Interviewer: A loop tyrosine, with a second tyrosine right beside it, stands out on our target, a DUF4145 domain-containing protein from Mycobacterium palustre.

The target sequence is: MGLRDELSKHEDFEAQREAERIENVRKVEELIAEFVQLAKERGIPPTDSYNGFTGWIVEPKELDRLGISVHGDTKAHDYTGWSPISAAEILDKIYYVHTLERALTWRLSRS

The starting minibinder, 64 residues long, is: SLASLLALLLELPGLSPSEKYYLFKEQYREEFGEESSNEEIEKAFDQAFAQAEAEEEAEREAAQ

Here is the predicted structure of the unmutated complex.
């Protein structure tokens, strides 16, 4: 096994990691869109927050609070209020996509 | 053990939660096979996480 073979293995590994990341970002986007649709379909009322956010608040294990608006926009909460957060940023803050799916499912199931 | 591996990963600075999970997944597949399903690895991660938390709690109680 030579340097060319080791370099090829490294490049293949990095390409696979990037492909997995792209797919997982898409899965996060799909989960958010599906959550909004299901919440509306089931008549789960959105919460008005103190800072004017209209939507649902979800607490994934790794995130303090994730806001999902009635339009599907995602926001994270801090001391200054709600700030936009991308699907890629959400993905980086959770261990794996299914942890988000579980948090969304739990939110949909409580009254 | 997987719980010991995860405890070490959780202590590493500069790694995001997703990076810690990817490293756990790589090590899992190295040890138990490249064909291990994502569902199998996720379940193993949750069990290791729960055990690592229990061991940390026991150590804290033993110390004071």
């Amino acid at each position: 096994m030579g340097l060319r073979d080791e370099l090829s293995k490294h490049e293949d590994f990095e390409a696979q990691r990037e492909a997995e990341r792209i797919e997982n970002v898409r899965k996060v986007e799909e989960l958010i869109a599906e959550f909004v649709q299901l919440a509306k379909e089931r008549g789960i009322p959105p919460t008005d927050s103190y800072n004017g956010f209209t939507g649902w608040i979800v607490e994934p294990k790794e995130l303090d609070r994730l806001g999902i608006s009635v339009h599907g926009d995602t926001k994270a909460h801090d001391y200054t209020g709600w700030s936009p957060i991308s699907a890629a940023e959400i993905l980086d803050k959770i261990y794996y996509v299914h942890t988000l799916e579980r948090a969304l499912t739990w939110r949909l199931s409580r009254s | 053990s997987l719980a010991s591996l995860l405890a070490l990963l959780l202590e590493l600075p500069g790694l995001s939660p997703s990076e810690k999970y990817y490293l756990f997944k790589e090590q899992y597949r190295e040890e138990f096979g490249e064909e291990s399903s994502n569902e199998e690895i996720e379940k193993a991660f949750d069990q290791a996480f729960a055990q690592a938390e229990a061991e940390e709690e026991a150590e804290r109680e033993a110390a004071q």

How do they meet?

Designer: That tyrosine is the target's Tyr95. The binder's three helices gather around its loop, and the second also reaches the target's helical Phe13 and Glu20. All structures and outcomes here are computed predictions, so real binding may differ. Each variant changes the binder and is compared with the template, the best design so far.

Interviewer: What does Pro17Leu do?

Designer: It scores far below the template. Proline begins the binder's second helix, resting against the target's Lys93, Ile94 and Tyr95. With leucine, the binder has no reliable placement. Proline's rigid ring may help hold this end in position.

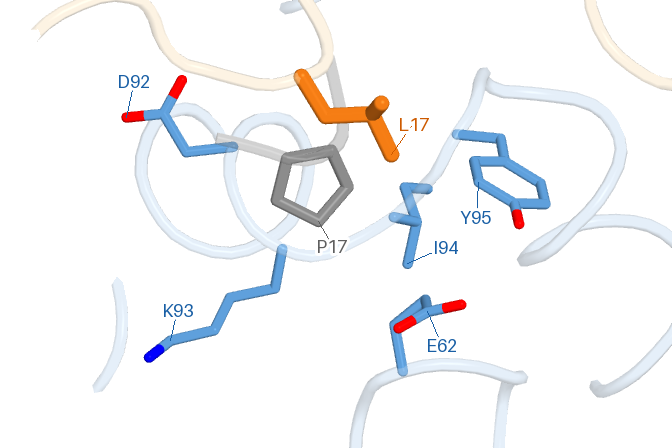
Pro17Leu near target Lys93, Ile94 and Tyr95, with the old side chain gray, the new one orange and target residues blue. In every panel, a dashed line is a polar contact in that particular model; the text follows the consensus of the predictions, so the two can differ.

Interviewer: And Asp46Trp, in the third helix?

Designer: The predicted effect is negative. Aspartate hydrogen-bonds to the target's Tyr96 and forms a salt bridge with its Arg102. Bulky, uncharged tryptophan is a poor substitute for that chemistry, and the docking becomes uncertain.

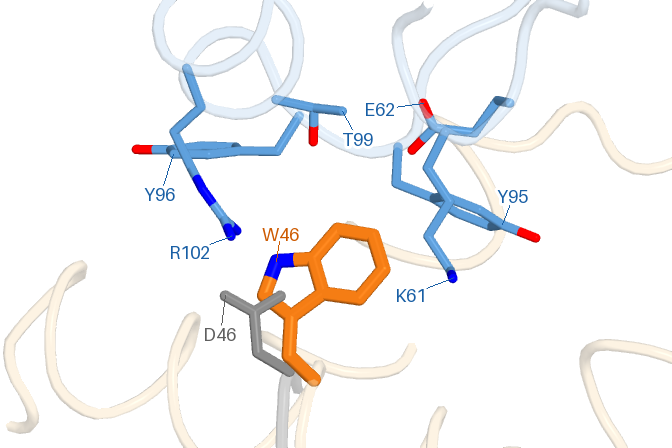
Asp46Trp with target Tyr96 and Arg102.

Interviewer: What about Pro17Tyr?

Designer: It ranks far worse, with no dependable binding mode. A large aromatic ring may not fit where proline meets the target loop.

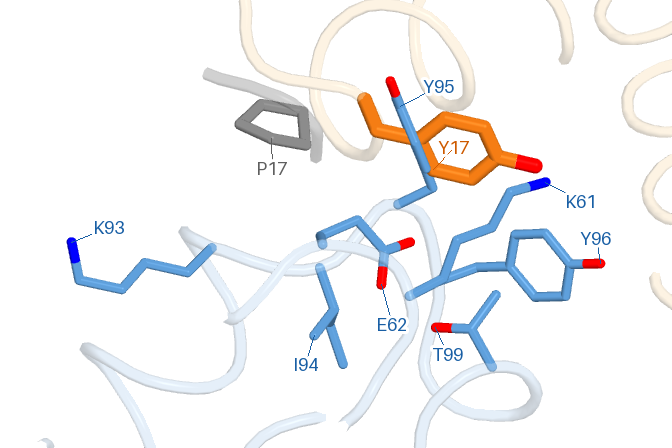
Pro17Tyr overlaid on the template's pose, by target Lys93, Ile94 and Tyr95.

Interviewer: How does Phe45Ala fare?

Designer: The modelled interface deteriorates sharply. Phenylalanine reaches from the third helix to the target's Tyr95 and Tyr96. A methyl group probably cannot fill that space, and the complex is no longer well defined.

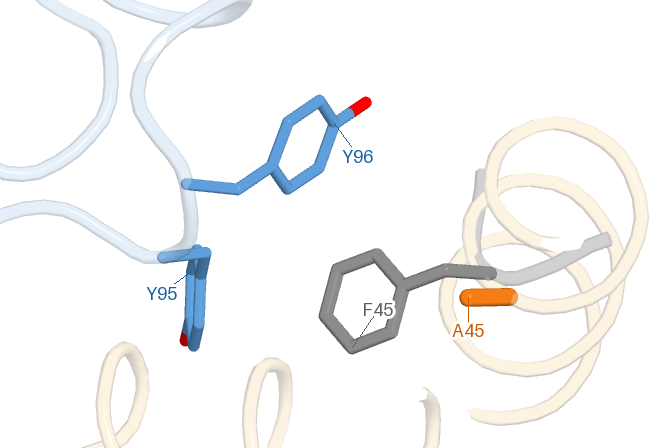
Phe45Ala overlaid on the template's pose, by target Tyr95 and Tyr96.

Interviewer: And Pro17Asp?

Designer: It is predicted to be strongly deleterious, and the binder's position is again unresolved. Charge may be costly against the target's Ile94 and Tyr95, but three very different replacements have suffered, so losing proline could be the common cause.

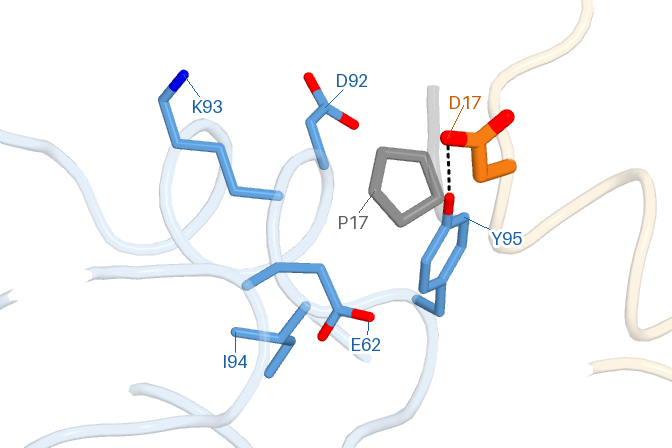
Pro17Asp near target Glu62, Ile94 and Tyr95.

Interviewer: What happens with Tyr22Glu?

Designer: It scores about level with the template. This second-helix tyrosine only grazes the target's Glu20, and glutamate finds no lasting partner, so little seems to be at stake.

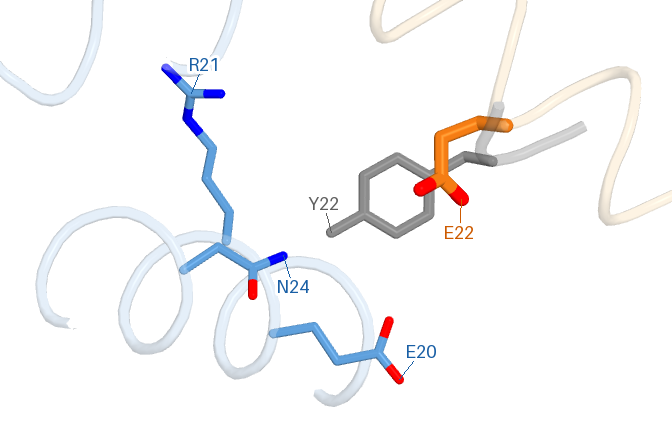
Tyr22Glu near target Glu20, Arg21 and Asn24.

Interviewer: And next door, Tyr21Ile?

Designer: That ranks worse. The binder's tyrosine lies against the target's Tyr95 and Tyr96, while the isoleucine variant cannot be placed with confidence. A shorter, branched side chain presumably covers those rings less well.

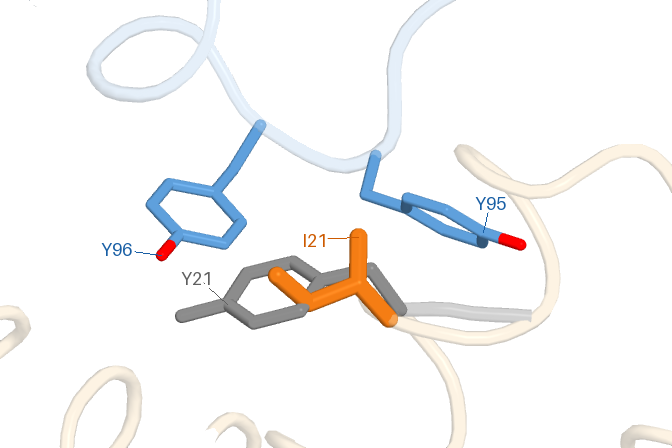
Tyr21Ile overlaid on the template's pose, by target Tyr95 and Tyr96.

Interviewer: What of Ser16Arg, in the loop before that helix?

Designer: It is predicted to be neutral. Serine just brushes the target's Asp92, whereas arginine leans on it and forms a salt bridge. Competition from water and the cost of ordering a long side chain may cancel the gain.

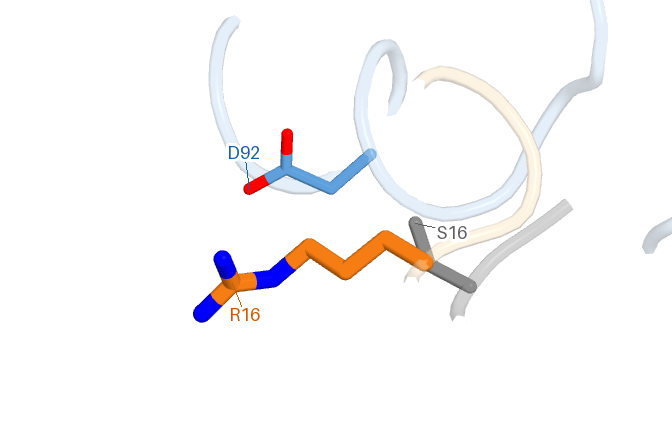
Ser16Arg with target Asp92.

Interviewer: And Lys25Ser?

Designer: The ranking hardly moves. This second-helix lysine forms a salt bridge with the target's Glu20, and serine keeps no steady contact, so the pairing looks dispensable. The starting design is still the template.

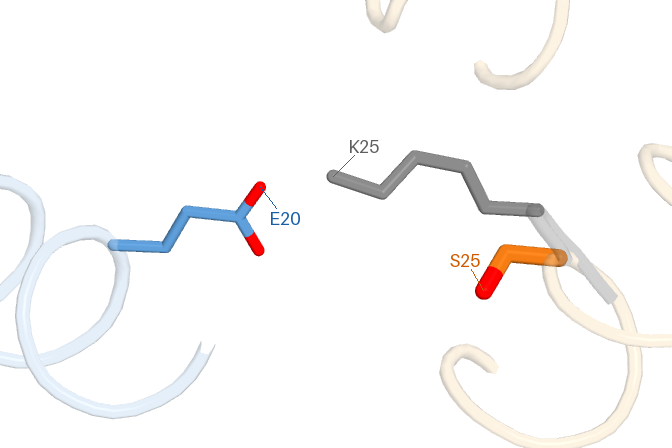
Lys25Ser with target Glu20.

Interviewer: What does Phe49Leu do?

Designer: It scores above the template and takes its place. Both side chains reach from the third helix to the target's Lys61 and Tyr95, so the contacts don't explain the gain. The smaller leucine may simply fit more comfortably.

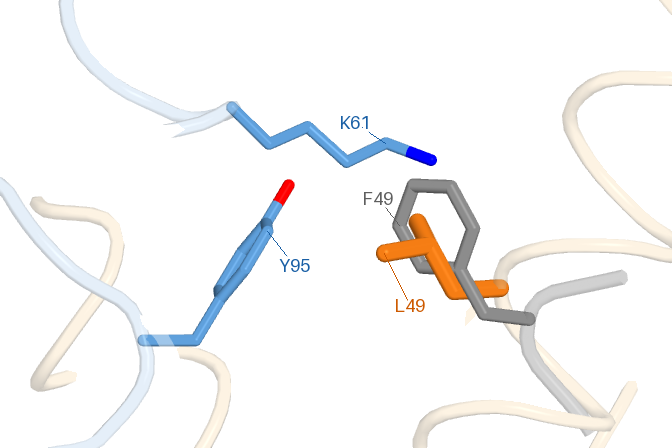
Phe49Leu with target Lys61 and Tyr95.

Interviewer: With Leu49 present, how does Pro17Leu fare?

Designer: The predicted effect is strongly negative. Proline here touches the target's Glu62 as well as Lys93, Ile94 and Tyr95, and leucine again leaves the docking uncertain.

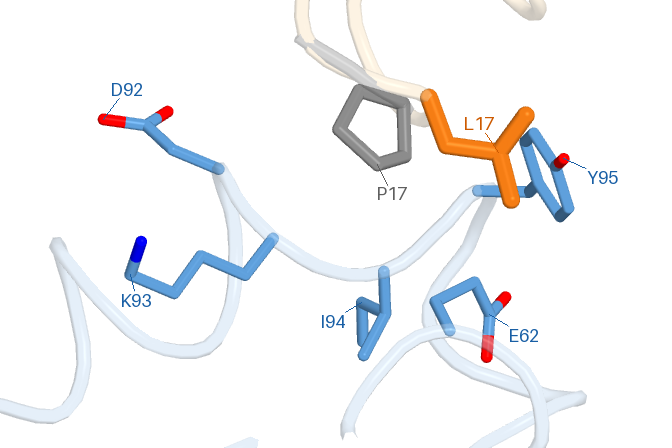
Pro17Leu overlaid on the template's pose, by target Glu62, Lys93, Ile94 and Tyr95.

Interviewer: And Ser18Asp, early in the second helix?

Designer: It ranks worse. Serine hydrogen-bonds to the backbone of the target's Asp92 and Ile94. Aspartate keeps the backbone link to Ile94 but loses the bonding to Asp92 and puts a negative charge beside it, which probably causes repulsion.

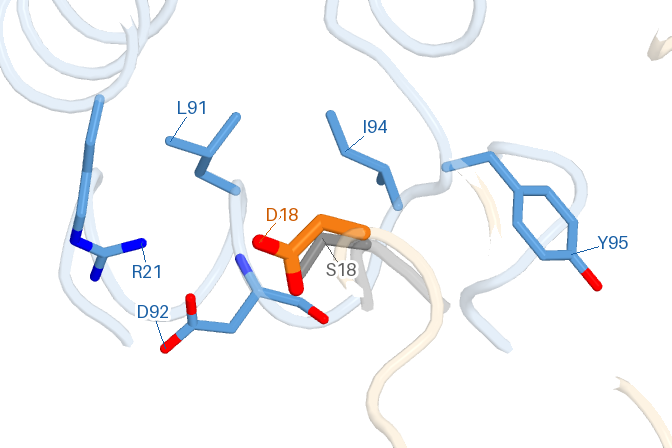
Ser18Asp near target Asp92 and Ile94.

Interviewer: What about Glu42Trp, in the third helix?

Designer: The modelled interface deteriorates. Tryptophan keeps glutamate's contact with the target's Tyr96 and adds His98, to which the binder's Glu39 now hydrogen-bonds. However, the binder's Phe45 and Asp46 both lose hold of Tyr96, suggesting that the large ring displaces more useful partners.

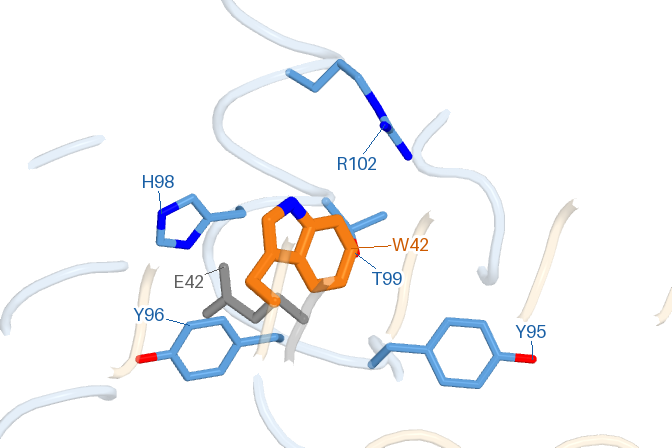
Glu42Trp with target Tyr96 and His98.

Interviewer: And Ser18Trp?

Designer: It ranks far better and becomes the template. Tryptophan gives up serine's bonds to the target's Asp92, keeps the backbone bond to Ile94, and spreads across Arg17, Glu20, Arg21 and Leu91. Leucine and the long stems of those charged residues plausibly make a good bed for a broad ring. Elsewhere, the binder's Ser16 and Tyr22 settle closer to the target and its Glu42 hydrogen-bonds to His98, while contacts with the target's Glu62 and Lys61 from Pro17 and Glu53 are lost.

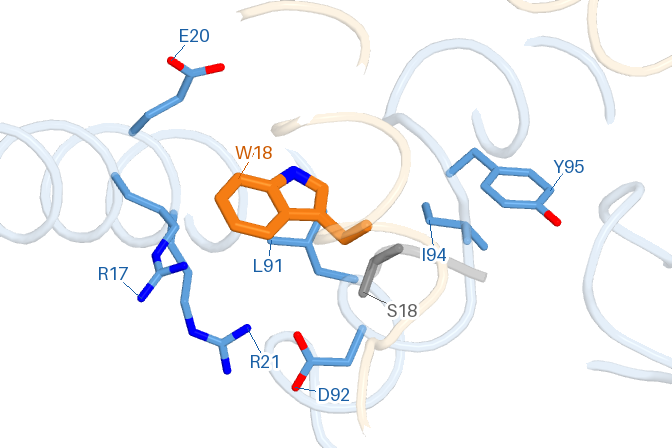
Ser18Trp with target Arg17, Glu20, Arg21, Leu91 and Ile94.

Interviewer: How does Leu23Asp do?

Designer: It scores far below the template. This second-helix leucine only skims the target's Phe13; aspartate presses against it and forms a salt bridge with the target's Arg17. But the binder's Tyr21 loses Tyr95, and its Asp46 loses Arg102. Charge beside an aromatic ring may be costly and shift the binder.

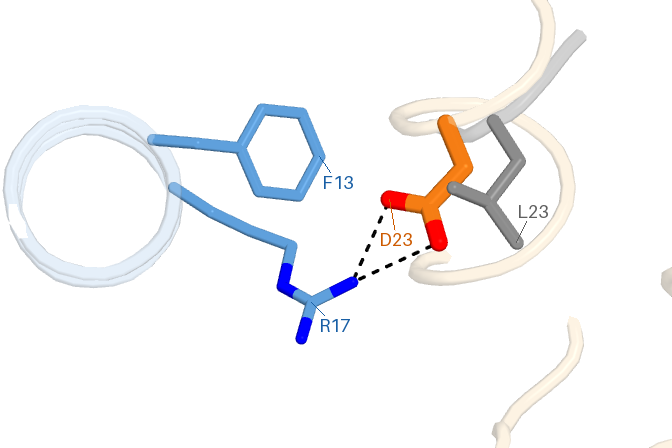
Leu23Asp with target Phe13 and Arg17.

Interviewer: And Phe45Met?

Designer: It is predicted to be strongly deleterious. Methionine still touches the target's Tyr95 and Tyr96, and the binder's Lys20 gains Tyr95, though its Glu42 loses the bond to His98. Together with the alanine result, this suggests the position needs a flat, rigid ring.

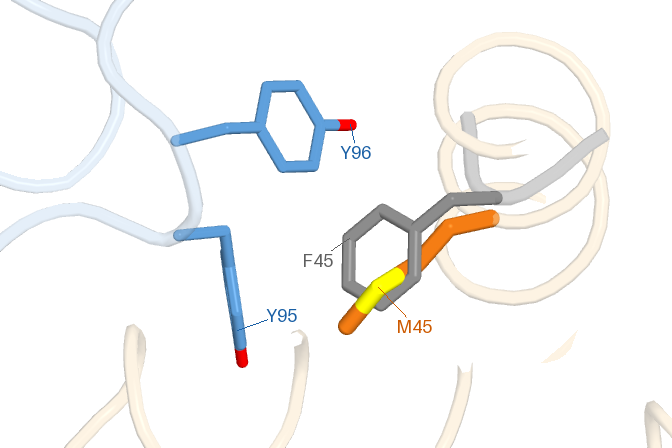
Phe45Met with target Tyr95 and Tyr96.

Interviewer: What does Pro17Leu do on the Ser18Trp/Phe49Leu template?

Designer: The predicted effect is positive, and the change is carried forward. Leucine keeps proline's contacts with the target's Lys93, Ile94 and Tyr95 and reaches Glu62. Unlike proline, it has a backbone NH to donate, and a backbone hydrogen bond to Asp92 appears; the binder's Ser16 bonds to Asp92 too. Only Trp18 distinguishes this from the previous Pro17Leu variant, so its anchoring may make proline's rigidity unnecessary.

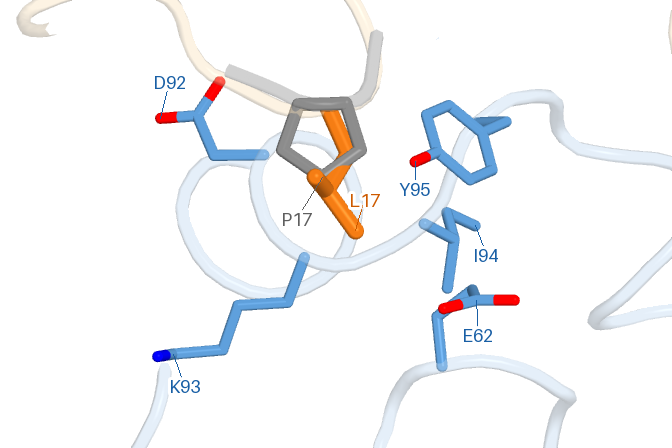
Pro17Leu with target Glu62, Asp92, Lys93, Ile94 and Tyr95.

Interviewer: And Leu17Ile?

Designer: The modelled interface deteriorates badly, with no trustworthy arrangement to replace leucine's fit against the target loop. Isoleucine is the same size but branches nearer the backbone, which may crowd the bond to the target's Asp92.

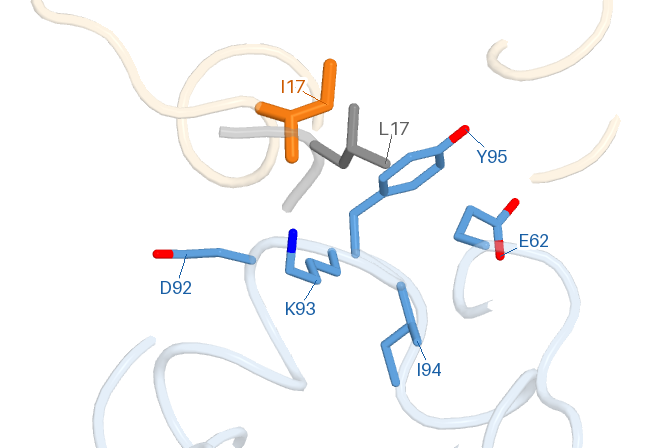
Leu17Ile with target Asp92, Lys93, Ile94 and Tyr95.

Interviewer: What about Leu17Met?

Designer: It ranks far worse, and its placement is also uncertain. Methionine is hydrophobic but longer and more flexible, so leucine's particular shape seems to matter.

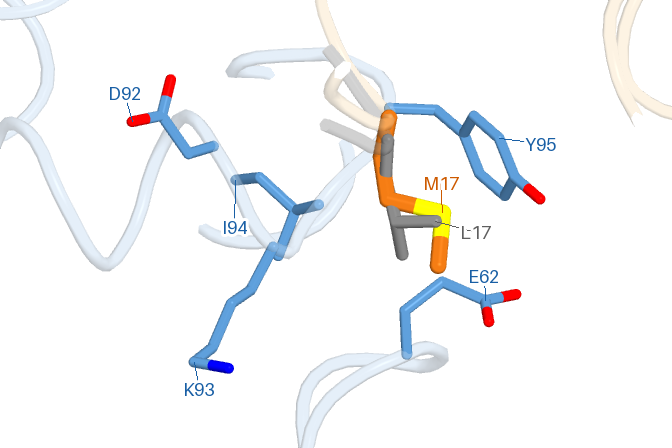
Leu17Met with target Glu62, Lys93, Ile94 and Tyr95.

Interviewer: Which design comes out best overall?

Designer: Pro17Leu/Ser18Trp/Phe49Leu, which ranks far better than the start and has a confidently predicted interface.

Its sequence is: SLASLLALLLELPGLSLWEKYYLFKEQYREEFGEESSNEEIEKAFDQALAQAEAEEEAEREAAQ

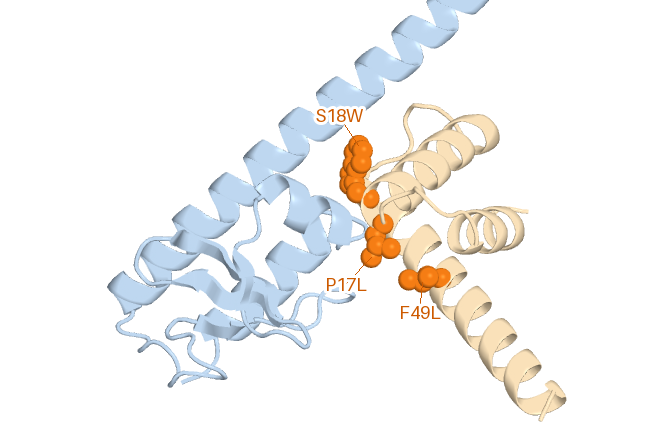
The final complex, with the target pale blue, the binder pale orange and side chains that differ from the start as orange spheres.

Interviewer: So what does this target want from a binder?

Designer: The predictions favor surrounding the target's Tyr95 and Tyr96 with well-fitted side chains: aromatic rings at binder positions 21 and 45, and leucine at 49. Binder Leu10 also touches Tyr95, though it goes untested. Position 18 favors tryptophan, lying across the target's Arg17, Glu20, Arg21 and Leu91 while its backbone bonds to Ile94. Position 17 favors leucine when that tryptophan is present, and proline otherwise. Binder Glu42 and Asp46 supply polar contacts to the target's His98 and Tyr96.

The predictions argue against tryptophan at binder position 42 or 46, aspartate at 17, 18 or 23, tyrosine at 17, and even similar hydrophobic substitutes for Leu17 or Phe45. Adding a salt bridge at 16 or removing one at 25 makes little difference, so shape appears to count for more here than extra charge pairs.